# Mutating a minibinder against an antirestriction protein

The starting design is an 87-residue minibinder that sets its second and third helices, and the loop preceding them, against a mostly helical face of an antirestriction protein from the Enterobacter cloacae complex. All structures and binding outcomes here are computed predictions, untested by experiment.

Target sequence: MENITPGPVTASRVPDELRAGFWSRHIGTAPQWYALEHHIQDTMTRMSPGYRPGHWHYCTLSNGGIFILPDAAEDTLWPMCNTLFGRDACLSTPAAGMTASLMTYALQAYQTESDTLIGHYHRLRAFIVQHPEAQDILSLIDAGQTT

Starting binder: MKSIIEQAEELLEKYPEYEDEYDDDEDILDFDFDEADEPEALRFLAHKLSRALRMAKKGGKYEIVAELIAALLVDLFIQYLERLARR

The binder's acidic loop runs past target Gln111 and places Leu29 against target His39 and Leu107. On binder helix 2, Lys48, Arg51, Ala52 and Met55 gather around target Tyr110. Helix 3 lays Val65 and Ile69 near target Ala106, and Leu72, Asp75 and Leu76 along the target loop bearing Leu84 and Phe85.

Each mutant is made from, and compared with, the best design so far, called the parent.

## Leu29Glu/Val65Met/Ile69Glu

Computationally, the binder carrying Leu29Glu/Val65Met/Ile69Glu binds far less favorably than the parent. Leu29 and Ile69 both rest on target Leu107 in the parent, while Val65 meets target Ala106 and Tyr121. The mutant cannot be placed reliably. Burying carboxylates against nonpolar surface is a plausible cost, though no single mutation can be blamed.

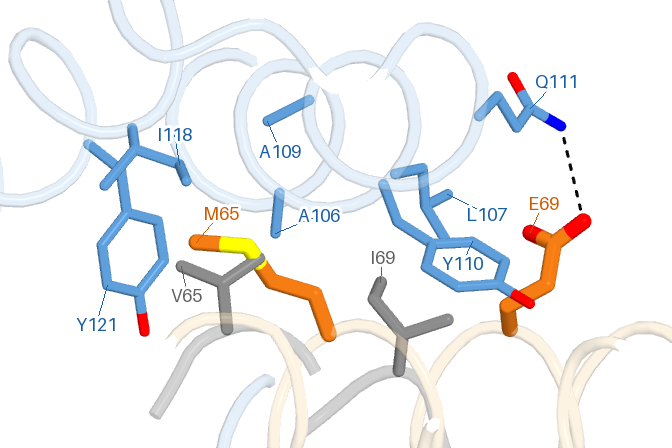
Val65Met and Ile69Glu near target Ala106, Leu107, Tyr110 and Tyr121, with old side chains gray, new ones orange and target residues blue. The close-ups each come from a single predicted structure, whose polar contacts are dashed; the text goes by what most predictions agree on, which may be fewer bonds.

## Ile69Val/Asp75Ala

In the Ile69Val/Asp75Ala mutant, predicted recognition of the target is far better. Val69 keeps target Tyr110 but gives up Ala106 and Leu107. Position 75 moves from target Phe85 to Leu84, and binder Leu68 and Ala71 now reach Phe85. Removing a charge beside this hydrophobic loop may help, as may trimming position 69. This mutant becomes the parent.

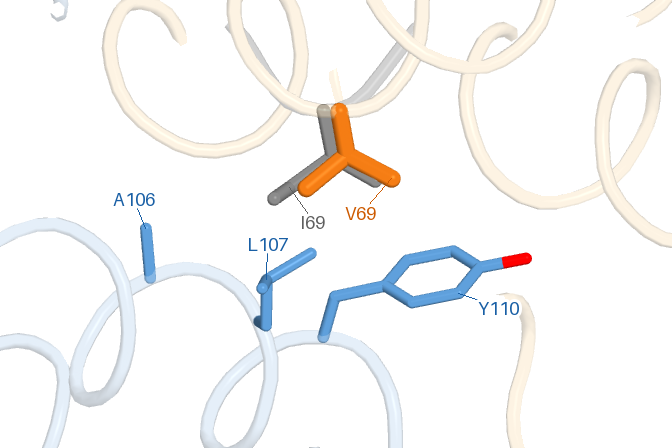
Ile69Val beside target Ala106, Leu107 and Tyr110.

## Glu26Val/Ile64Tyr/Val65Ala

With Glu26Val/Ile64Tyr/Val65Ala present, the binder's hold is expected to loosen greatly, and no dependable complex emerges. In the parent, Glu26 only grazes target Gln111, Ile64 lies on target Tyr121 and Arg125, and Val65 nestles among target Ala106, Ile118 and Tyr121. Alanine may underfill that hollow, or tyrosine may crowd its edge.

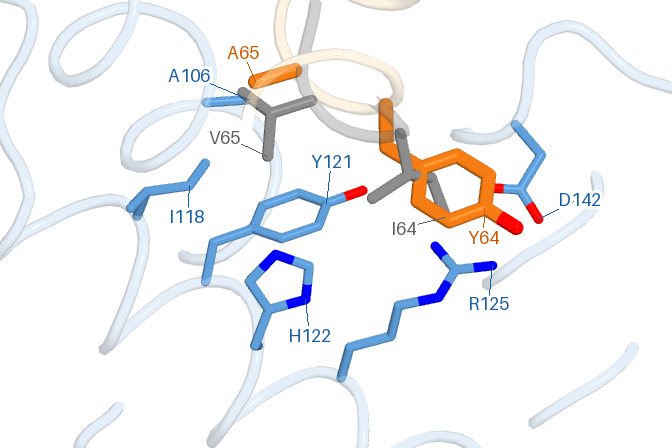
Val65Ala and Ile64Tyr with target Ala106, Ile118, Tyr121 and Arg125.

## Val65Arg

The Val65Arg form is predicted to grip the target far less tightly, and its position is uncertain. Here one mutation is responsible. The hollow formed by target Ala106, Ile118 and Tyr121 accommodates valine, but probably offers neither room nor a countercharge for arginine.

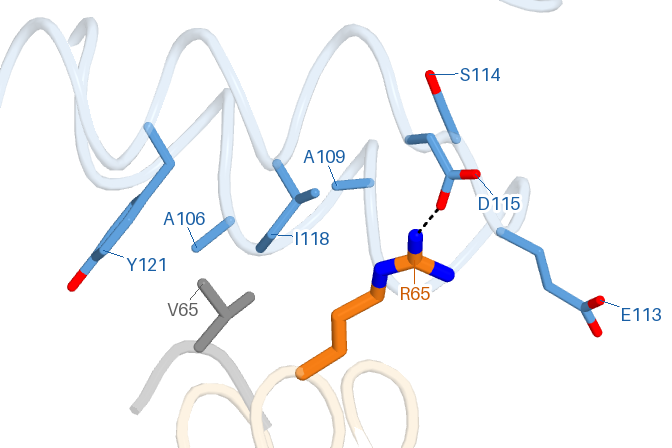
Val65Arg among target Ala106, Ile118 and Tyr121.

## Asp25Leu/Asp27Ile/Lys48Phe

If the parent receives Asp25Leu/Asp27Ile/Lys48Phe, it is expected to bind much less strongly. The aspartates only brush target Gln111, whereas Lys48 lies against target Tyr110 and hydrogen-bonds to it through its own backbone. Making these polar positions greasy may disturb the loop or helix, but there is no trustworthy structure to settle the cause.

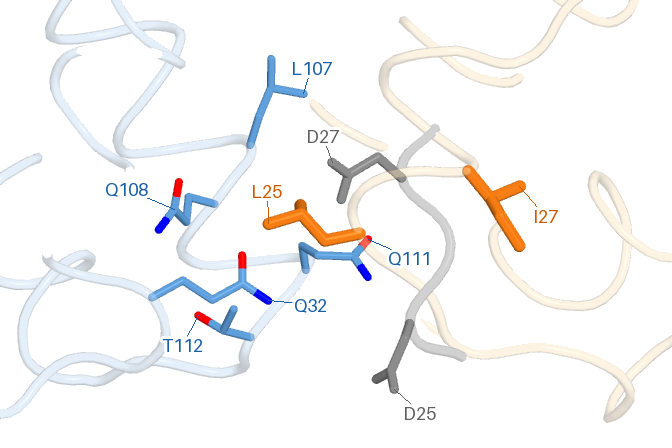
Asp25Leu and Asp27Ile, overlaid on the parent's pose, near target Gln32, Gln108 and Gln111.

## Leu72Ile/Leu73Glu

Within the binder, the Leu72Ile/Leu73Glu change sharply decreases predicted affinity and leaves the docking unresolved. The parent's Leu72 covers target Leu84 and Phe85, and Leu73 just reaches target Tyr110. Isoleucine branches closer to the backbone and may fit poorly, while glutamate brings charge into a hydrophobic stretch.

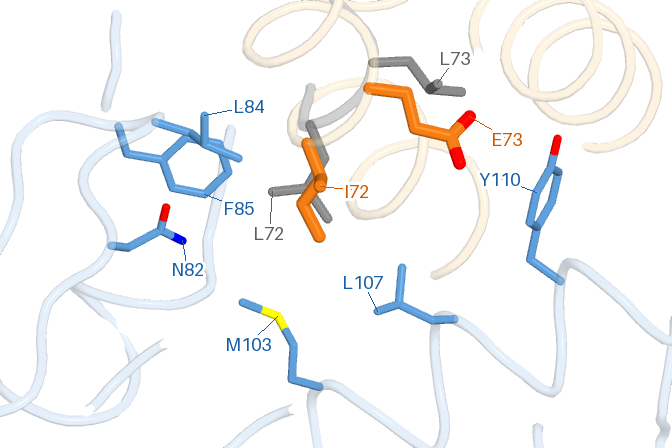
Leu72Ile and Leu73Glu with target Leu84, Phe85 and Tyr110.

## Asp27His/Ala52Trp/Ile64Trp

Computationally, the Asp27His/Ala52Trp/Ile64Trp binder compares very unfavorably with the parent and finds no convincing seat. Asp27 originally skims target Gln111, Ile64 meets target Tyr121 and Arg125, and Ala52 sits directly against target Tyr110. Where a methyl group already makes contact, tryptophan could well clash, although the other mutations may contribute.

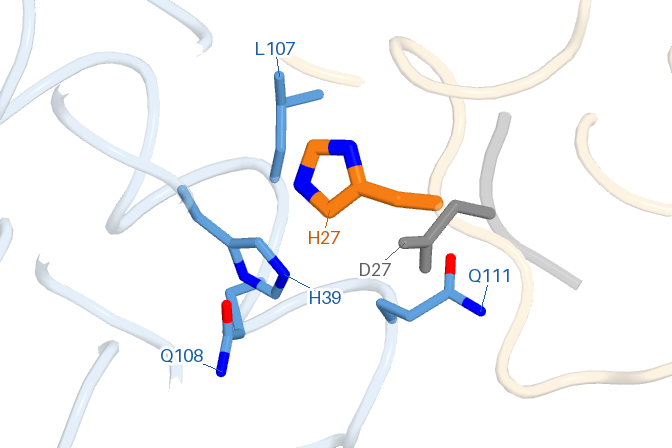
Asp27His near target His39, Leu107, Gln108 and Gln111.

## Arg51Gln/Ile64Trp/Leu72Phe

In the Arg51Gln/Ile64Trp/Leu72Phe mutant, modelled recognition is far poorer. Gln51 loses arginine's hydrogen bonds to the target backbone at Tyr110 and Gln111, and its salt bridge to target Glu113. Trp64 lies on target Ile118, Tyr121 and His122, Phe72 trades target Leu84 for Met103 and Leu107, and the binder shifts. The larger rings apparently fail to compensate, and may themselves displace it.

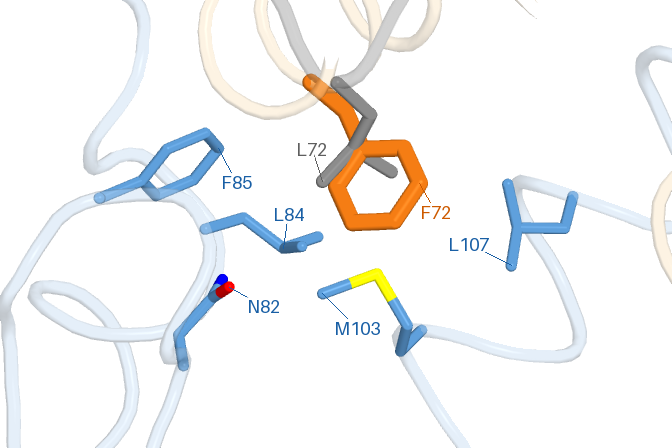
Leu72Phe among target Leu84, Phe85, Met103 and Leu107.

## Arg51Glu/Leu72Ala

With Arg51Glu/Leu72Ala in place, the predicted hold loosens severely, leaving no credible bound arrangement. Glutamate may repel target Glu113, arginine's former partner, and alanine probably cannot cover target Leu84 and Phe85 as leucine does.

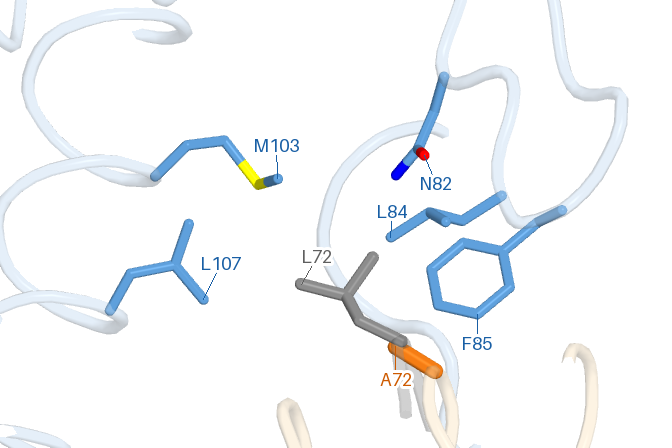
Leu72Ala beside target Leu84 and Phe85.

## Ile64Glu

The Ile64Glu form is predicted to grip the target more tightly. Isoleucine simply leans on target Tyr121 and Arg125. Glutamate keeps that packing, reaches target His122, and adds a hydrogen bond to Tyr121 and a salt bridge to Arg125. This polar rim seems to suit a flexible side chain with a polar tip. Glu64 is carried forward.

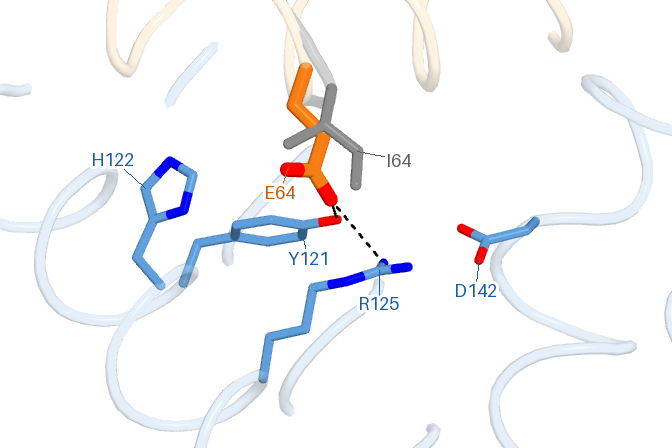
Ile64Glu with target Tyr121, His122 and Arg125.

## Asp24Pro

If the new parent receives Asp24Pro, it is expected to bind about as strongly. Neither residue makes lasting contact with the target, and the loop appears to tolerate proline's rigidity. The parent stays.

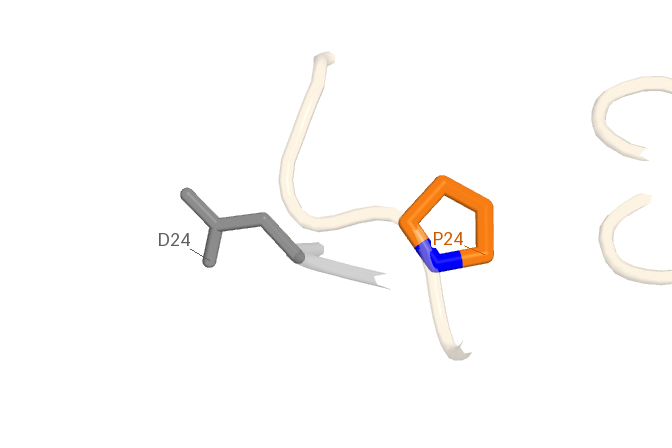
Asp24Pro, with no target residue near enough to draw.

## Asp27Gly/Arg51Lys

The Asp27Gly/Arg51Lys change scarcely alters predicted affinity and is not kept. Gly27 withdraws to the fringe of target Gln111. Lys51 still lies along target Tyr110 and Gln111 and hydrogen-bonds to the latter's backbone, but touches target Glu113 without a salt bridge. That bridge therefore looks dispensable here.

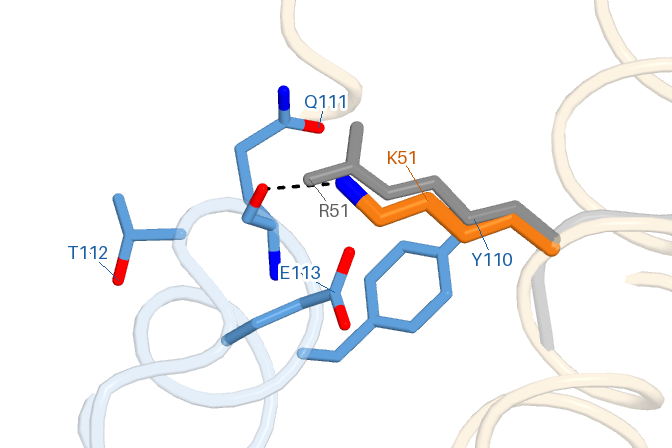
Arg51Lys beside target Tyr110, Gln111 and Glu113.

## Asp27Phe/Leu68Val

Computationally, the binder carrying Asp27Phe/Leu68Val binds less favorably than the parent. Phe27 spreads beyond target Gln111 onto His39, Leu107 and Gln108, but binder Ile28 loses its backbone hydrogen bond to Gln111, and binder Leu29 leaves His39. Val68 exchanges target Ala106 and Tyr121 for Ile141. Either the rearranged loop or the shorter helix residue could outweigh the new packing.

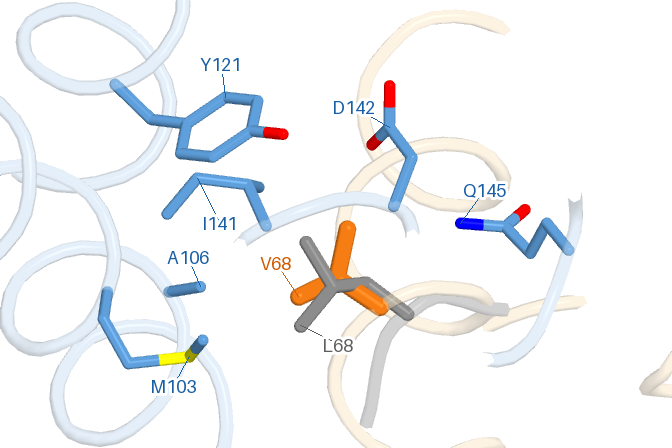
Leu68Val with target Ala106, Tyr121 and Ile141.

## Glu64Lys

In the Glu64Lys mutant, predicted recognition is essentially intact. Lysine loses the hydrogen bond to target Tyr121 and the salt bridge to target Arg125, yet still lies against that arginine despite their like charges. Glutamate's earlier advantage may thus owe more to polarity and flexibility than to charge pairing, though a new bridge from binder Lys61 to target Asp115 could be compensating. The parent retains Glu64.

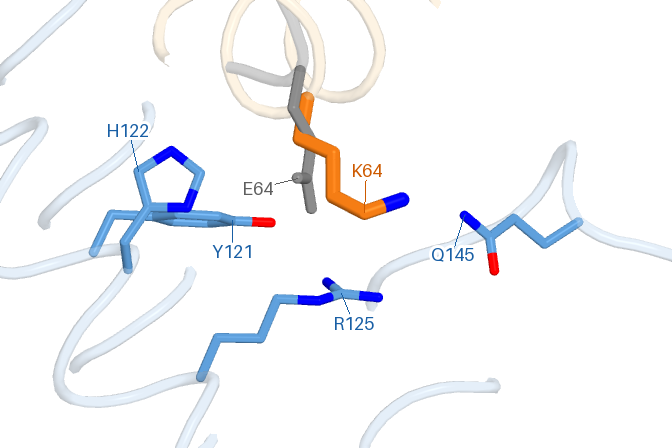
Glu64Lys near target Tyr121, His122 and Arg125.

## Asp27Gly/Leu68Ser

With Asp27Gly/Leu68Ser present, the binder's hold is expected to loosen greatly. Gly27 again only skims target Gln111, and Ser68 replaces leucine's packing on target Ala106 and Tyr121 with a hydrogen bond to Tyr121. Since Asp27Gly is tolerated alongside Arg51Lys, lost hydrophobic bulk at 68 is the likelier cause, consistent with the Val68 mutant.

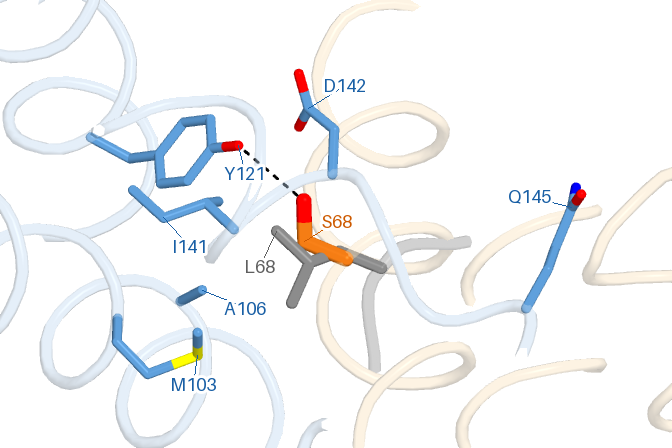
Leu68Ser among target Met103, Ala106 and Tyr121.

## Leu29Phe/Arg51Lys/Lys61Ser

The Leu29Phe/Arg51Lys/Lys61Ser form is predicted to grip more tightly. Phe29 offers a broader surface to leucine's partners, target His39, Leu107 and Gln108. Lys51 keeps the bond to target Gln111's backbone without the salt bridge, and Ser61 keeps its backbone bond to target His122 while shedding lysine's packing. Elsewhere, binder Asp27 gains a hydrogen bond to target Gln32, and binder Tyr62 to the backbone of target Asp115. The ring may fill its patch better, but its contribution is not isolated. All three mutations enter the parent.

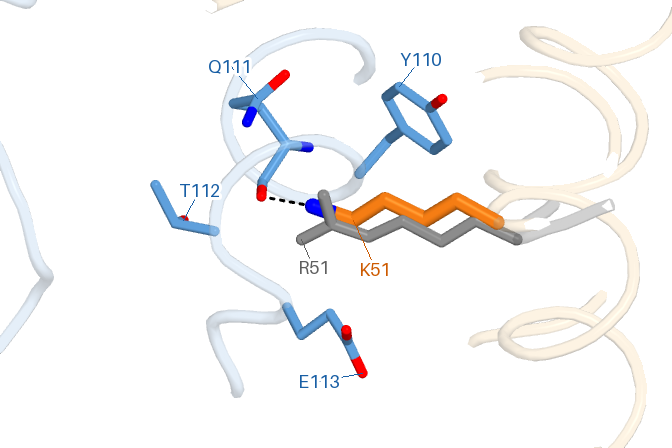
Arg51Lys with target Tyr110, Gln111, Thr112 and Glu113.

## Ile4Val

If this parent receives Ile4Val, it is expected to bind about as strongly. Ile4, on helix 1, has no consistent target partner, and valine merely brushes target Gly144 and Gln145, so the position seems peripheral. The mutation is not kept.

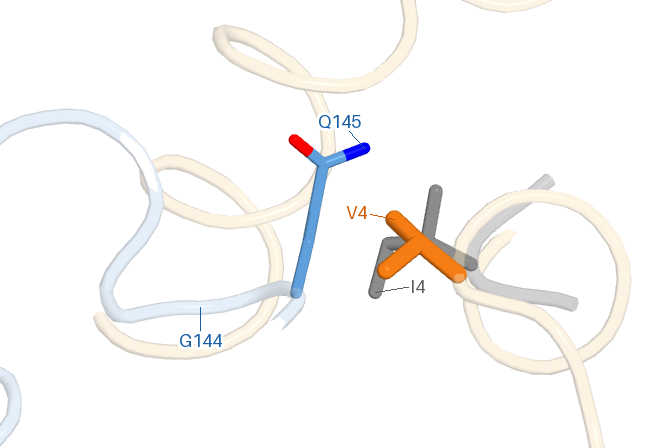
Ile4Val near target Gly144 and Gln145.

## The resulting design: Leu29Phe/Arg51Lys/Lys61Ser/Ile64Glu/Ile69Val/Asp75Ala

The best design overall has a confidently modelled interface and is predicted to bind far better than the start.

Final binder: MKSIIEQAEELLEKYPEYEDEYDDDEDIFDFDFDEADEPEALRFLAHKLSKALRMAKKGGSYEEVAELVAALLVALFIQYLERLARR

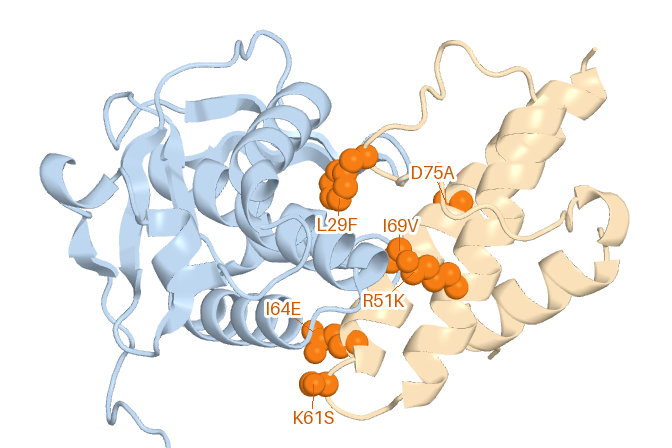
The final complex, with the target pale blue, the binder pale orange and side chains that differ from the start as orange spheres.

## What this target wants from a binder

The predictions favor a closely fitted hydrophobic face on binder helix 3: compact valine at 65, leucine at 68 against target Ala106 and Tyr121, and leucine at 72 by target Leu84. Valine at 69 and alanine at 75 are favored as a pair. Around target Tyr110, the preferred binders keep Lys48, a small Ala52 and Met55, with arginine or lysine at 51 reaching the target backbone.

At the edges, the predictions favor a flexible, charged residue of either sign at binder position 64, and a hydrophobic residue at 29 against target His39 and Leu107, with phenylalanine doing best in company with Lys51 and Ser61.

The clearest thing to avoid is arginine at 65. The combined mutants also argue, less directly, against adding charge to the hydrophobic face, shortening 68 or 72, and placing large rings at 52 or 64. Extra contacts alone do not ensure better predicted binding, particularly when existing ones are displaced.